# Mutations at the interface between a nanobody and a DsrE family protein

The nanobody covered a surface of a bacterial DsrE family protein where hydrophobic side chains on β-strands were bordered by glycine-containing loops and acidic helical residues. All structures and binding outcomes described here were computed, not measured.

Target sequence: MKLGIIIYSDDPETVWNTFRFALKATEEGELVTVFLTGRGVEADTDVLDTGRFEVNELKRRFLAAGGVLLCCGTCSMTLRGKTPVSASKGGLKDMLDIIRDSDRVLTF

Starting nanobody: EVQLVESGGGLVQPGRSLTLSCAASGFSFRFILMGWYRQAPGKQRELVAAIRFKSKKYADSVKGRFTISRDNAKNSIYLQMNSLRPEDTALYYCAASYGAYRPQYWGQGTQVTVSS

Backbone model:
């Protein structure tokens, strides 16, 4: 199945568990696309990788397993002055496309 | 309706290059898993290369010689095959999957023959 995951949260434990789930689903053969929006764009910075919640390692494994990661360019660059580290830049068109094309959509 | 149309097959000499193309229609192309499979006579169909977004995967037998790519504007994927060998002779299929590891849609195939 195609699984869309939208991350609004910048809470490290929430983001960490979301990527744990995204990686598990990808390893089980699902086509997973993650879109970071709002405060969730902070998941693609070193700020959330606190040692306890190793978000960057999970992101790396997710991408290596064939996962797709995008982030809102307005939310990261325009509003926060931050350049995405691992994610491809996207926008509202991409988020709408993910929602249209996914069999399931989850938000965190 | 999903349609996959391969092109670019032919007869080539060993050591030469060939580019296969697959035009896709009838679905959102951007986040789907697509790939190239091949079947030699008397053999099982085997994965050659797969692509999803920026992620690429290759069979060990073609690593370093074959390159998969995609063009979102043309809804197409490509297979650049360099340093062709007689064992690359096969019917090459474009394939697409909406989930799971097994492709759900196939093209008709394009023949690649590598011989002197």
């Amino acid at each position: 199945m195609k699984l869309g995951i939208i991350i609004y949260s910048d809470d490290p434990e929430t983001v960490w568990n979301t990527f744990r789930f995204a990686l598990k689903a990808t390893e089980e053969g699902e086509l997973v696309t993650v879109f970071l929006t709002g405060r969730g764009v902070e998941a693609d910075t070193d700020v959330l990788d606190t040692g306890r919640f190793e978000v960057n390692e999970l992101k790396r494994r997710f991408l290596a397993a064939g996962g797709v990661l995008l982030c809102c360019g307005t939310c990261s660059m325009t509003l926060r002055g931050k350049t995405p580290v691992s994610a491809s830049k996207g926008g509202l068109k991409d988020m709408l496309d993910i929602i249209r094309d996914s069999d399931r959509v989850l938000t965190f | 309706e999903v349609q996959l149309v391969e092109s670019g097959g032919g007869l080539v000499q060993p050591g030469r290059s060939l580019t296969l193309s697959c035009a896709a229609s009838g679905f959102s192309f951007r986040f789907i898993l697509m790939g190239w499979y091949r079947q030699a006579p008397g053999k099982q169909r085997e994965l050659v290369a797969a692509i999803r977004f920026k992620s690429k995967k290759y069979a060990d037998s073609v690593k370093g010689r074959f390159t998969i790519s995609r063009d979102n504007a043309k809804n197409s994927i490509y297979l650049q095959m360099n340093s062709l060998r007689p064992e690359d002779t096969a019917l090459y299929y474009c394939a697409a999957s909406y989930g799971a590891y097994r492709p759900q849609y196939w093209g008709q195939g394009t023949q690649v023959t590598v011989s002197s």

Numbering ran sequentially along each chain, without an antibody scheme. Each mutant was compared with the parent sequence, meaning the best design at that point, and mutations were carried forward only where stated.

## K54L

Binder Lys54, in CDR2, hydrogen-bonded to target Ser88. The predicted binding call for K54L was a loss. The mutant could not be placed reliably on the target. Leucine's side chain cannot form hydrogen bonds, which may explain the result.

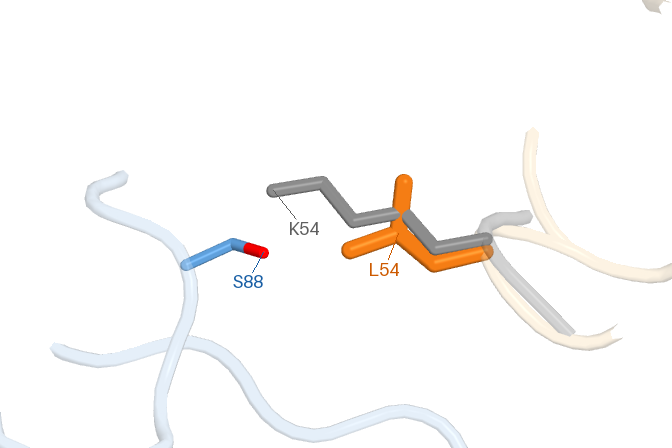
K54L overlaid on the parent pose near target Ser88, with the old side chain gray, the new one orange and the target residue blue. These views use one predicted model apiece and draw its polar contacts as dashes; the discussion ignores those that don't recur across predictions.

## R30H

Binder Arg30, in CDR1, formed a salt bridge with target Asp94. In the R30H mutant, predicted recognition of the target was poorer than in the parent sequence. No dependable pose emerged. Histidine, shorter and mostly uncharged, was probably a weaker partner for the aspartate.

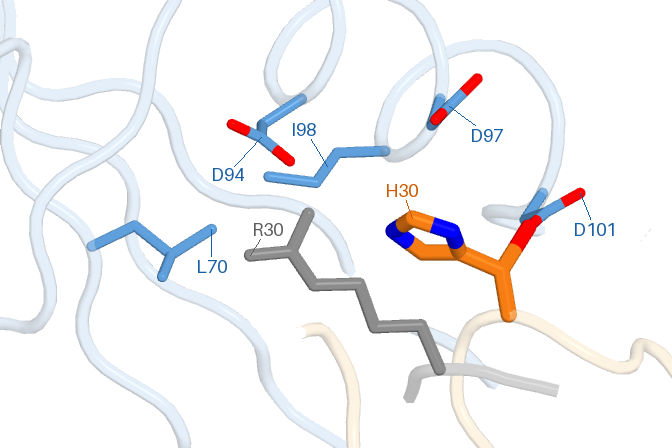
R30H beside target Asp94, Asp97 and Asp101.

## R52E/Y98G

Binder Arg52, in CDR2, lay against target Leu31 and Val68 and hydrogen-bonded to target Thr33 and the backbone of Val32 and Gly66. Binder Tyr98, in CDR3, rested on target Lys2. Scoring R52E/Y98G suggested poorer predicted binding. The bound arrangement was uncertain. Glutamate cannot donate arginine's hydrogen bonds and glycine removes the tyrosine ring, so either mutation could have contributed.

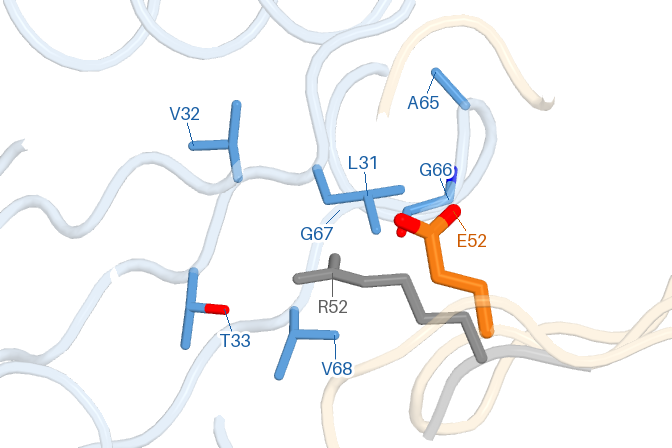
R52E overlaid on the parent pose near target Leu31, Thr33, Gly66 and Val68.

## R52Q/Y98L

Glutamine replaced the binder's hydrogen-bonding Arg52, and leucine replaced its Tyr98 beside target Lys2. Relative to the parent sequence, R52Q/Y98L was predicted to make a poorer binder. Its contacts could not be assigned. Glutamine can donate hydrogen bonds but may have lacked the reach, although its effect was not isolated.

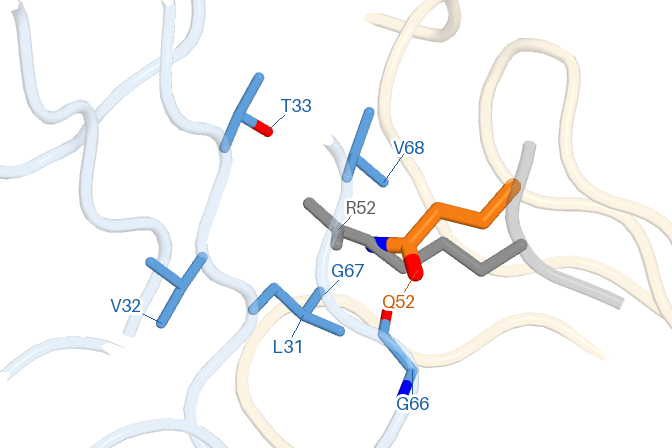
R52Q beside target Val32, Thr33 and Gly66.

## R52L

Binder Arg52, which combined hydrogen bonds with packing against target Leu31 and Val68, was mutated alone. The computed binding call for R52L was a loss. Modelling gave no trustworthy complex, but the outcome suggested that a hydrophobic side chain could not stand in for arginine and its polar tip.

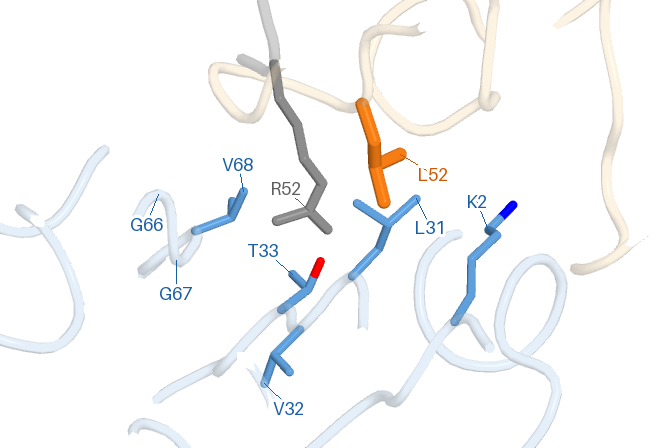
R52L beside target Leu31, Thr33 and Val68.

## F53L

Binder Phe53, in CDR2, sat against target Val68, Leu70 and Ser88. In the F53L mutant, modelled recognition was poorer than in the parent sequence. Its position on the target remained unresolved. Leucine kept the hydrophobic character, so the size or flatness of the ring probably mattered.

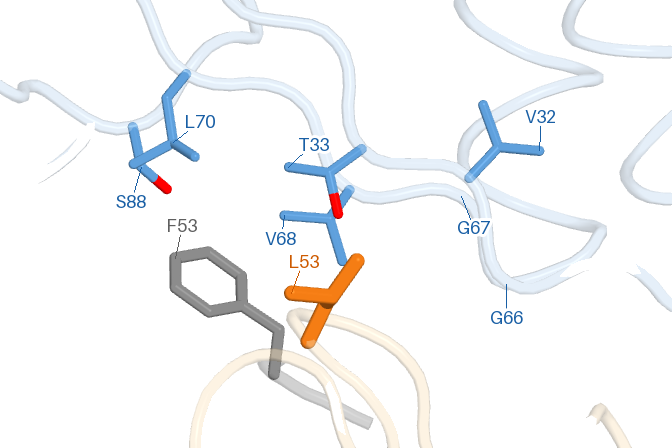
F53L overlaid on the parent pose near target Val68, Leu70 and Ser88.

## R52M/A100H

Binder Arg52 bonded to target Thr33 and nearby backbone, whereas binder Ala100, in CDR3, only grazed target Met1 and Gly29. Scoring R52M/A100H pointed to weaker predicted binding. No reliable pose was found. Methionine is long but lacks arginine's donors, a plausible cause, though the added histidine could not be excluded.

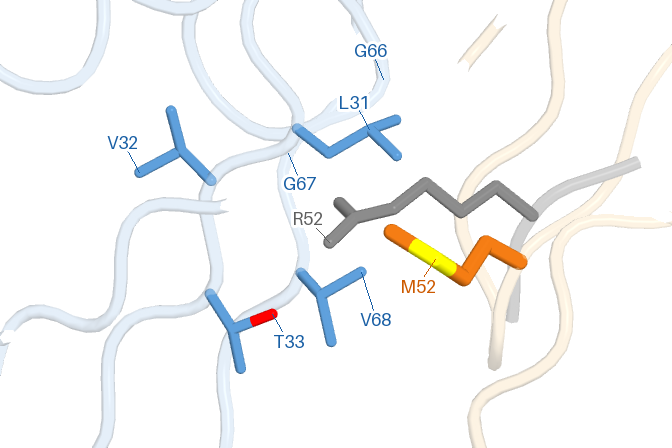
R52M beside target Leu31, Thr33 and Val68.

## Y98Q

Binder Tyr98, which rested on target Lys2, was mutated alone. Relative to the parent sequence, Y98Q was predicted to make a roughly equivalent binder, and it was not retained. Gln98 only brushed target Lys2 and Leu31. Binder Gly99 and Tyr101 gained backbone hydrogen bonds with target Met1 and Gly29, respectively, and Tyr101 met target Leu31, while binder Ser28 lost its bond to target Asp101. These changes may have balanced out.

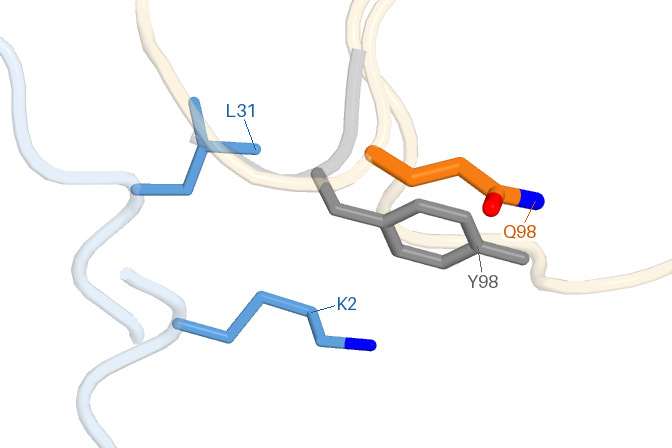
Y98Q beside target Lys2 and Leu31.

## R30Y/F53M

Binder Arg30 paired with target Asp94, and binder Phe53 covered target Val68, Leu70 and Ser88. The predicted binding call for R30Y/F53M was a loss. The complex was too uncertain to interpret. Removing the charge at one position, the ring at the other, or both could have been responsible.

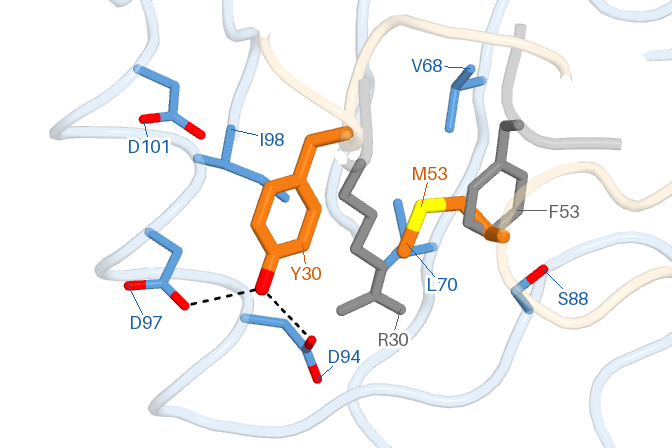
R30Y/F53M beside target Val68, Leu70, Ser88 and Asp94.

## R30K/I32T

In CDR1, binder Arg30 bridged to target Asp94, while binder Ile32 had no consistent contact with the target. In the R30K/I32T mutant, predicted recognition was greatly improved, and it became the parent sequence.

Lys30 formed salt bridges with both Asp94 and Asp97 of the target, and Thr32 hydrogen-bonded to target Lys2. Binder Tyr98 also gained a backbone hydrogen bond with target Met1. Lysine's compact charged tip may have fitted between aspartates about one helical turn apart, while threonine supplied a hydroxyl that isoleucine lacked. The gain could not be divided between the two mutations.

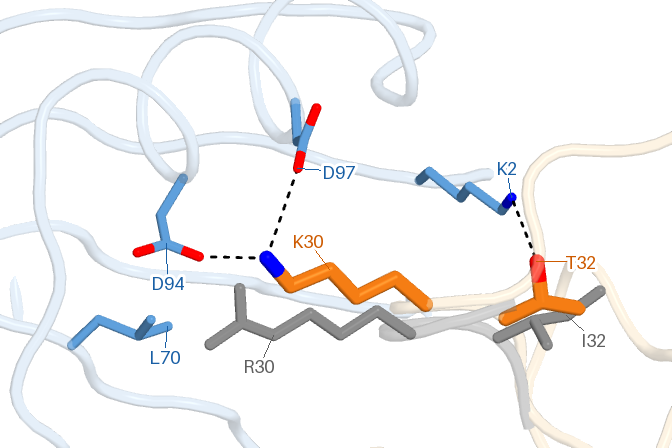
R30K/I32T beside target Lys2, Asp94 and Asp97.

## T32Y/R52K

Binder Thr32 bonded to target Lys2, and binder Arg52 to target Thr33 and the Val32 backbone. Scoring T32Y/R52K suggested much poorer predicted binding. No credible placement emerged. Tyrosine may have been too bulky, or lysine, despite keeping the charge, may have failed to reproduce arginine's spread of hydrogen bonds.

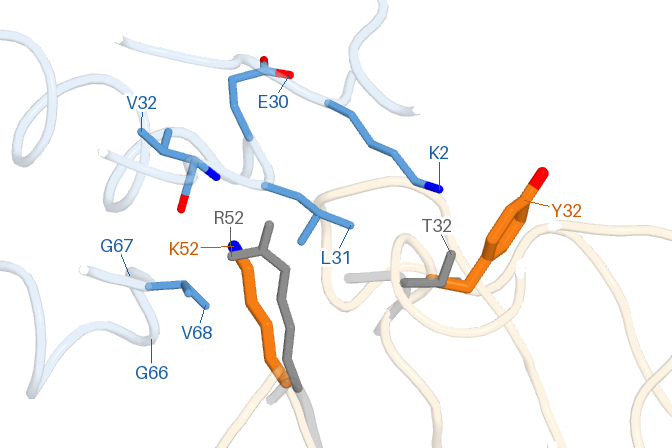
T32Y/R52K overlaid on the parent pose near target Lys2, Leu31, Val32 and Val68.

## S97L

Binder Ser97, in CDR3, made glancing contact with target Leu31. Relative to the parent sequence, S97L made an about equivalent binder in the predictions and was not kept. Leu97 likewise only skimmed that residue. Binder Thr32 lost its bond to target Lys2, and binder Tyr98 its contacts with target Met1 and Lys2, which suggested that these interactions were dispensable here.

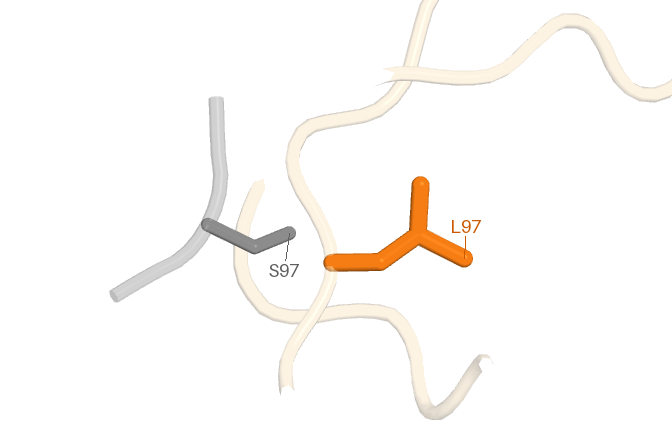
S97L, with no target residue near enough to be drawn.

## S55N/P103W

Neither binder Ser55, in CDR2, nor binder Pro103, in CDR3, touched the target consistently. The computed binding call for S55N/P103W was a gain, and both mutations entered the parent sequence.

Asn55 hydrogen-bonded to the backbone of target Gly66 and Gly67, whereas Trp103 made no lasting contact. The backbone of binder Ser28 bonded to target Lys2, and binder Lys30 and Phe31 settled against target Asp97 and Asp101, respectively. The amide may have reached a loop that serine could not, but an indirect contribution from tryptophan remained possible.

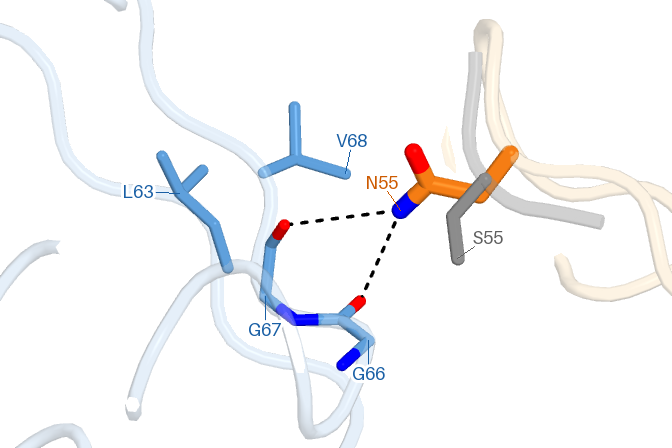
S55N beside target Leu63, Gly66, Gly67 and Val68.

## R52L

Binder Arg52 still lay across target Leu31 and Val68 and bonded to target Val32 and Thr33. In this R52L mutant, predicted recognition was poorer than in the parent sequence. Leu52 kept only the contact with target Val68. The missing hydrogen bonds and reduced packing offered a likely reason why leucine fell short in both backgrounds.

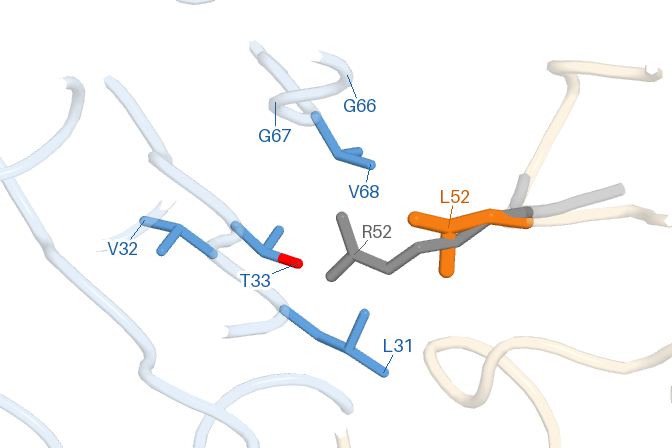
R52L beside target Leu31, Val32, Thr33 and Val68.

## F29I

Binder Phe29, in CDR1, had no persistent contact with the target. Scoring F29I suggested better predicted binding, and the mutation was carried forward.

Ile29 had no such contact either. Binder Arg52 regained its bond to the target Gly66 backbone, while binder Ser28 lost its backbone bond to target Lys2, and both Ser28 and Phe31 lost packing against target Asp101. These mixed changes did not clearly explain the gain, which may have reflected an altered loop shape.

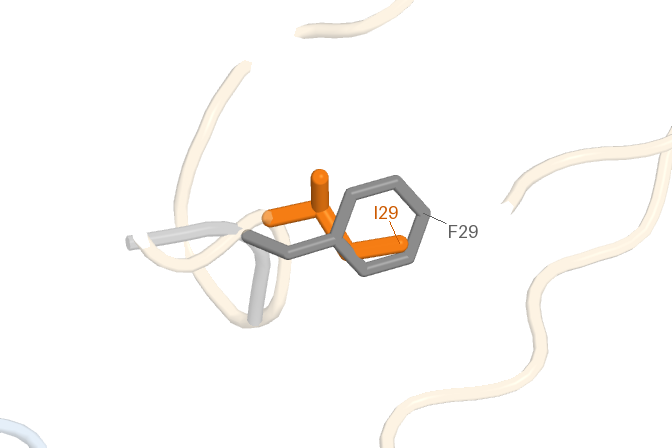
F29I, with no target residue within drawing distance.

## S28W/G99D

Binder Ser28, in CDR1, hydrogen-bonded to target Asp101, and binder Gly99, in CDR3, lightly touched target Met1, Gly29, Glu30 and Leu31. Relative to the parent sequence, S28W/G99D was predicted to make a poorer binder.

Trp28 leaned on target Asp101 without the hydrogen bond, and Asp99 made only marginal contacts. Binder Ala100 gained packing against target Gly29, while binder Tyr101 traded packing against target Glu27 for a bond to the Glu28 backbone. Losing the serine's bond or placing a carboxylate near target glutamates could have been unfavorable.

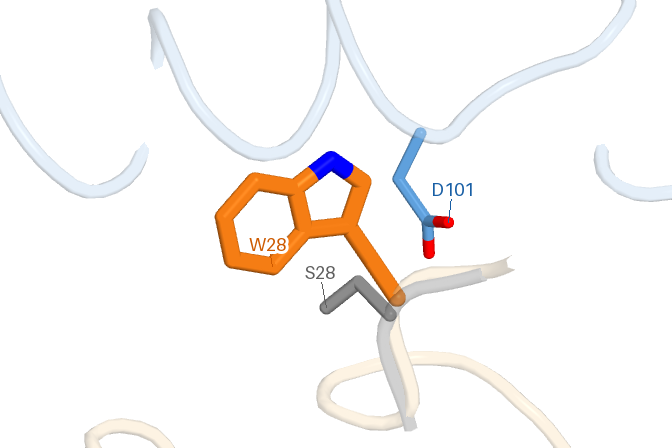
S28W beside target Asp101.

## F53L

Binder Phe53 still covered target Val68, Leu70 and Ser88. The predicted binding call for F53L in this background was a large loss. Leu53 reached only target Val68. Binder Phe31 shifted from target Val68 to Leu70, binder Arg52 lost its bond to target Gly66, and binder Tyr101 lost packing against target Glu27. The smaller side chain apparently underfilled the hydrophobic patch and unsettled other contacts.

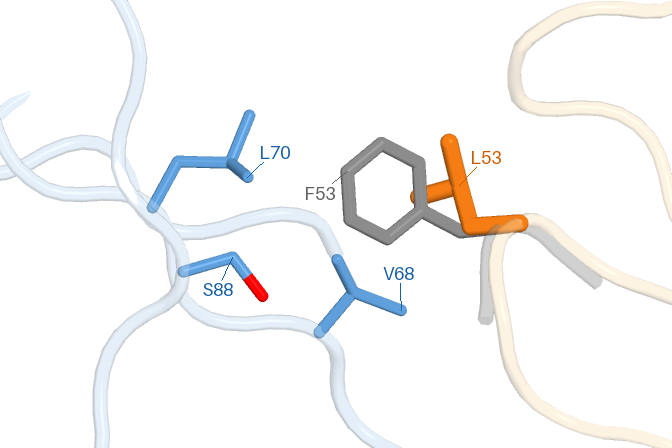
F53L beside target Val68, Leu70 and Ser88.

## K30S

Binder Lys30 formed salt bridges with target Asp94 and Asp97. In the K30S mutant, predicted recognition was far poorer than in the parent sequence. Ser30 merely grazed target Asp101, and binder Tyr101 lost packing against target Glu27. Together with R30H, this single mutation implied that the acidic helix called for a long, positively charged partner.

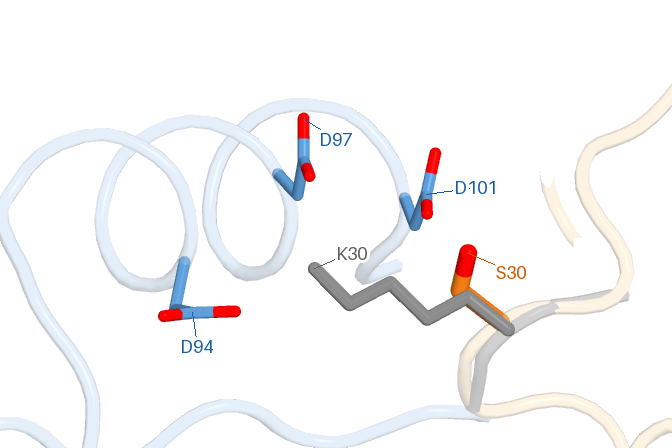
K30S beside target Asp94, Asp97 and Asp101.

## R52F/Y98D

Binder Arg52 bonded to target Val32, Thr33 and Gly66, while binder Tyr98 rested on target Lys2 and shared a backbone hydrogen bond with target Met1. Scoring R52F/Y98D indicated poorer predicted binding.

Phe52 preserved the packing against target Leu31 and Val68 but none of the hydrogen bonds, and Asp98 kept only the backbone bond. Binder Phe31 moved from target Val68 to Leu70, binder Ala100 gained packing against target Gly29, and binder Tyr101 lost its hold on target Glu27. Packing alone again seemed insufficient at binder position 52, although Y98D may have contributed.

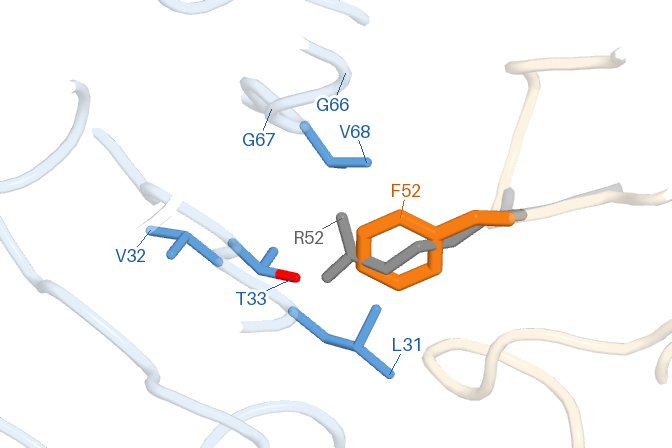
R52F beside target Leu31, Thr33, Gly66 and Val68.

## The final design and the preferences of the target

The best design overall was F29I/R30K/I32T/S55N/P103W. It was predicted to bind far better than the starting nanobody, and its interface was modelled with confidence.

Final sequence: EVQLVESGGGLVQPGRSLTLSCAASGFSIKFTLMGWYRQAPGKQRELVAAIRFKNKKYADSVKGRFTISRDNAKNSIYLQMNSLRPEDTALYYCAASYGAYRWQYWGQGTQVTVSS

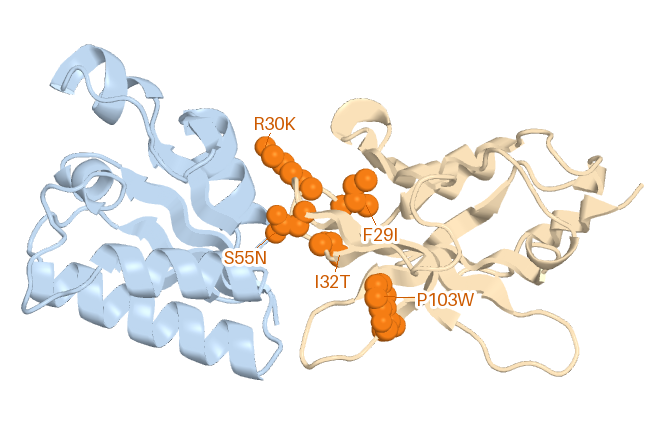
The whole final complex, with the target pale blue, the binder pale orange and the side chains that differ from the start as orange spheres.

The predictions favored an interface carried by binder positions 30, 52 and 53. Position 30 called for a long, positive side chain, with lysine reaching both Asp94 and Asp97 of the target. Position 52 favored arginine, which could lie against target Leu31 and Val68 while hydrogen-bonding to target Thr33 and nearby backbone. Position 53 favored phenylalanine, broad enough to span target Val68, Leu70 and Ser88. Binder Phe31, Leu33 and Tyr101 added packing but were never mutated.

Around this core, the predictions favored binder Ile29, Thr32 together with Lys30, and Asn55 together with Trp103. The paired mutations were not tested separately, and Ile29, Asn55 and Trp103 were not among the main contacts in the final model. Glutamine at binder position 98 and leucine at 97 were tolerated without benefit.

The predictions argued against removing the charge at binder position 30, trading the hydrogen bonds of Arg52 for hydrophobic contact alone, or shrinking Phe53 to an aliphatic side chain.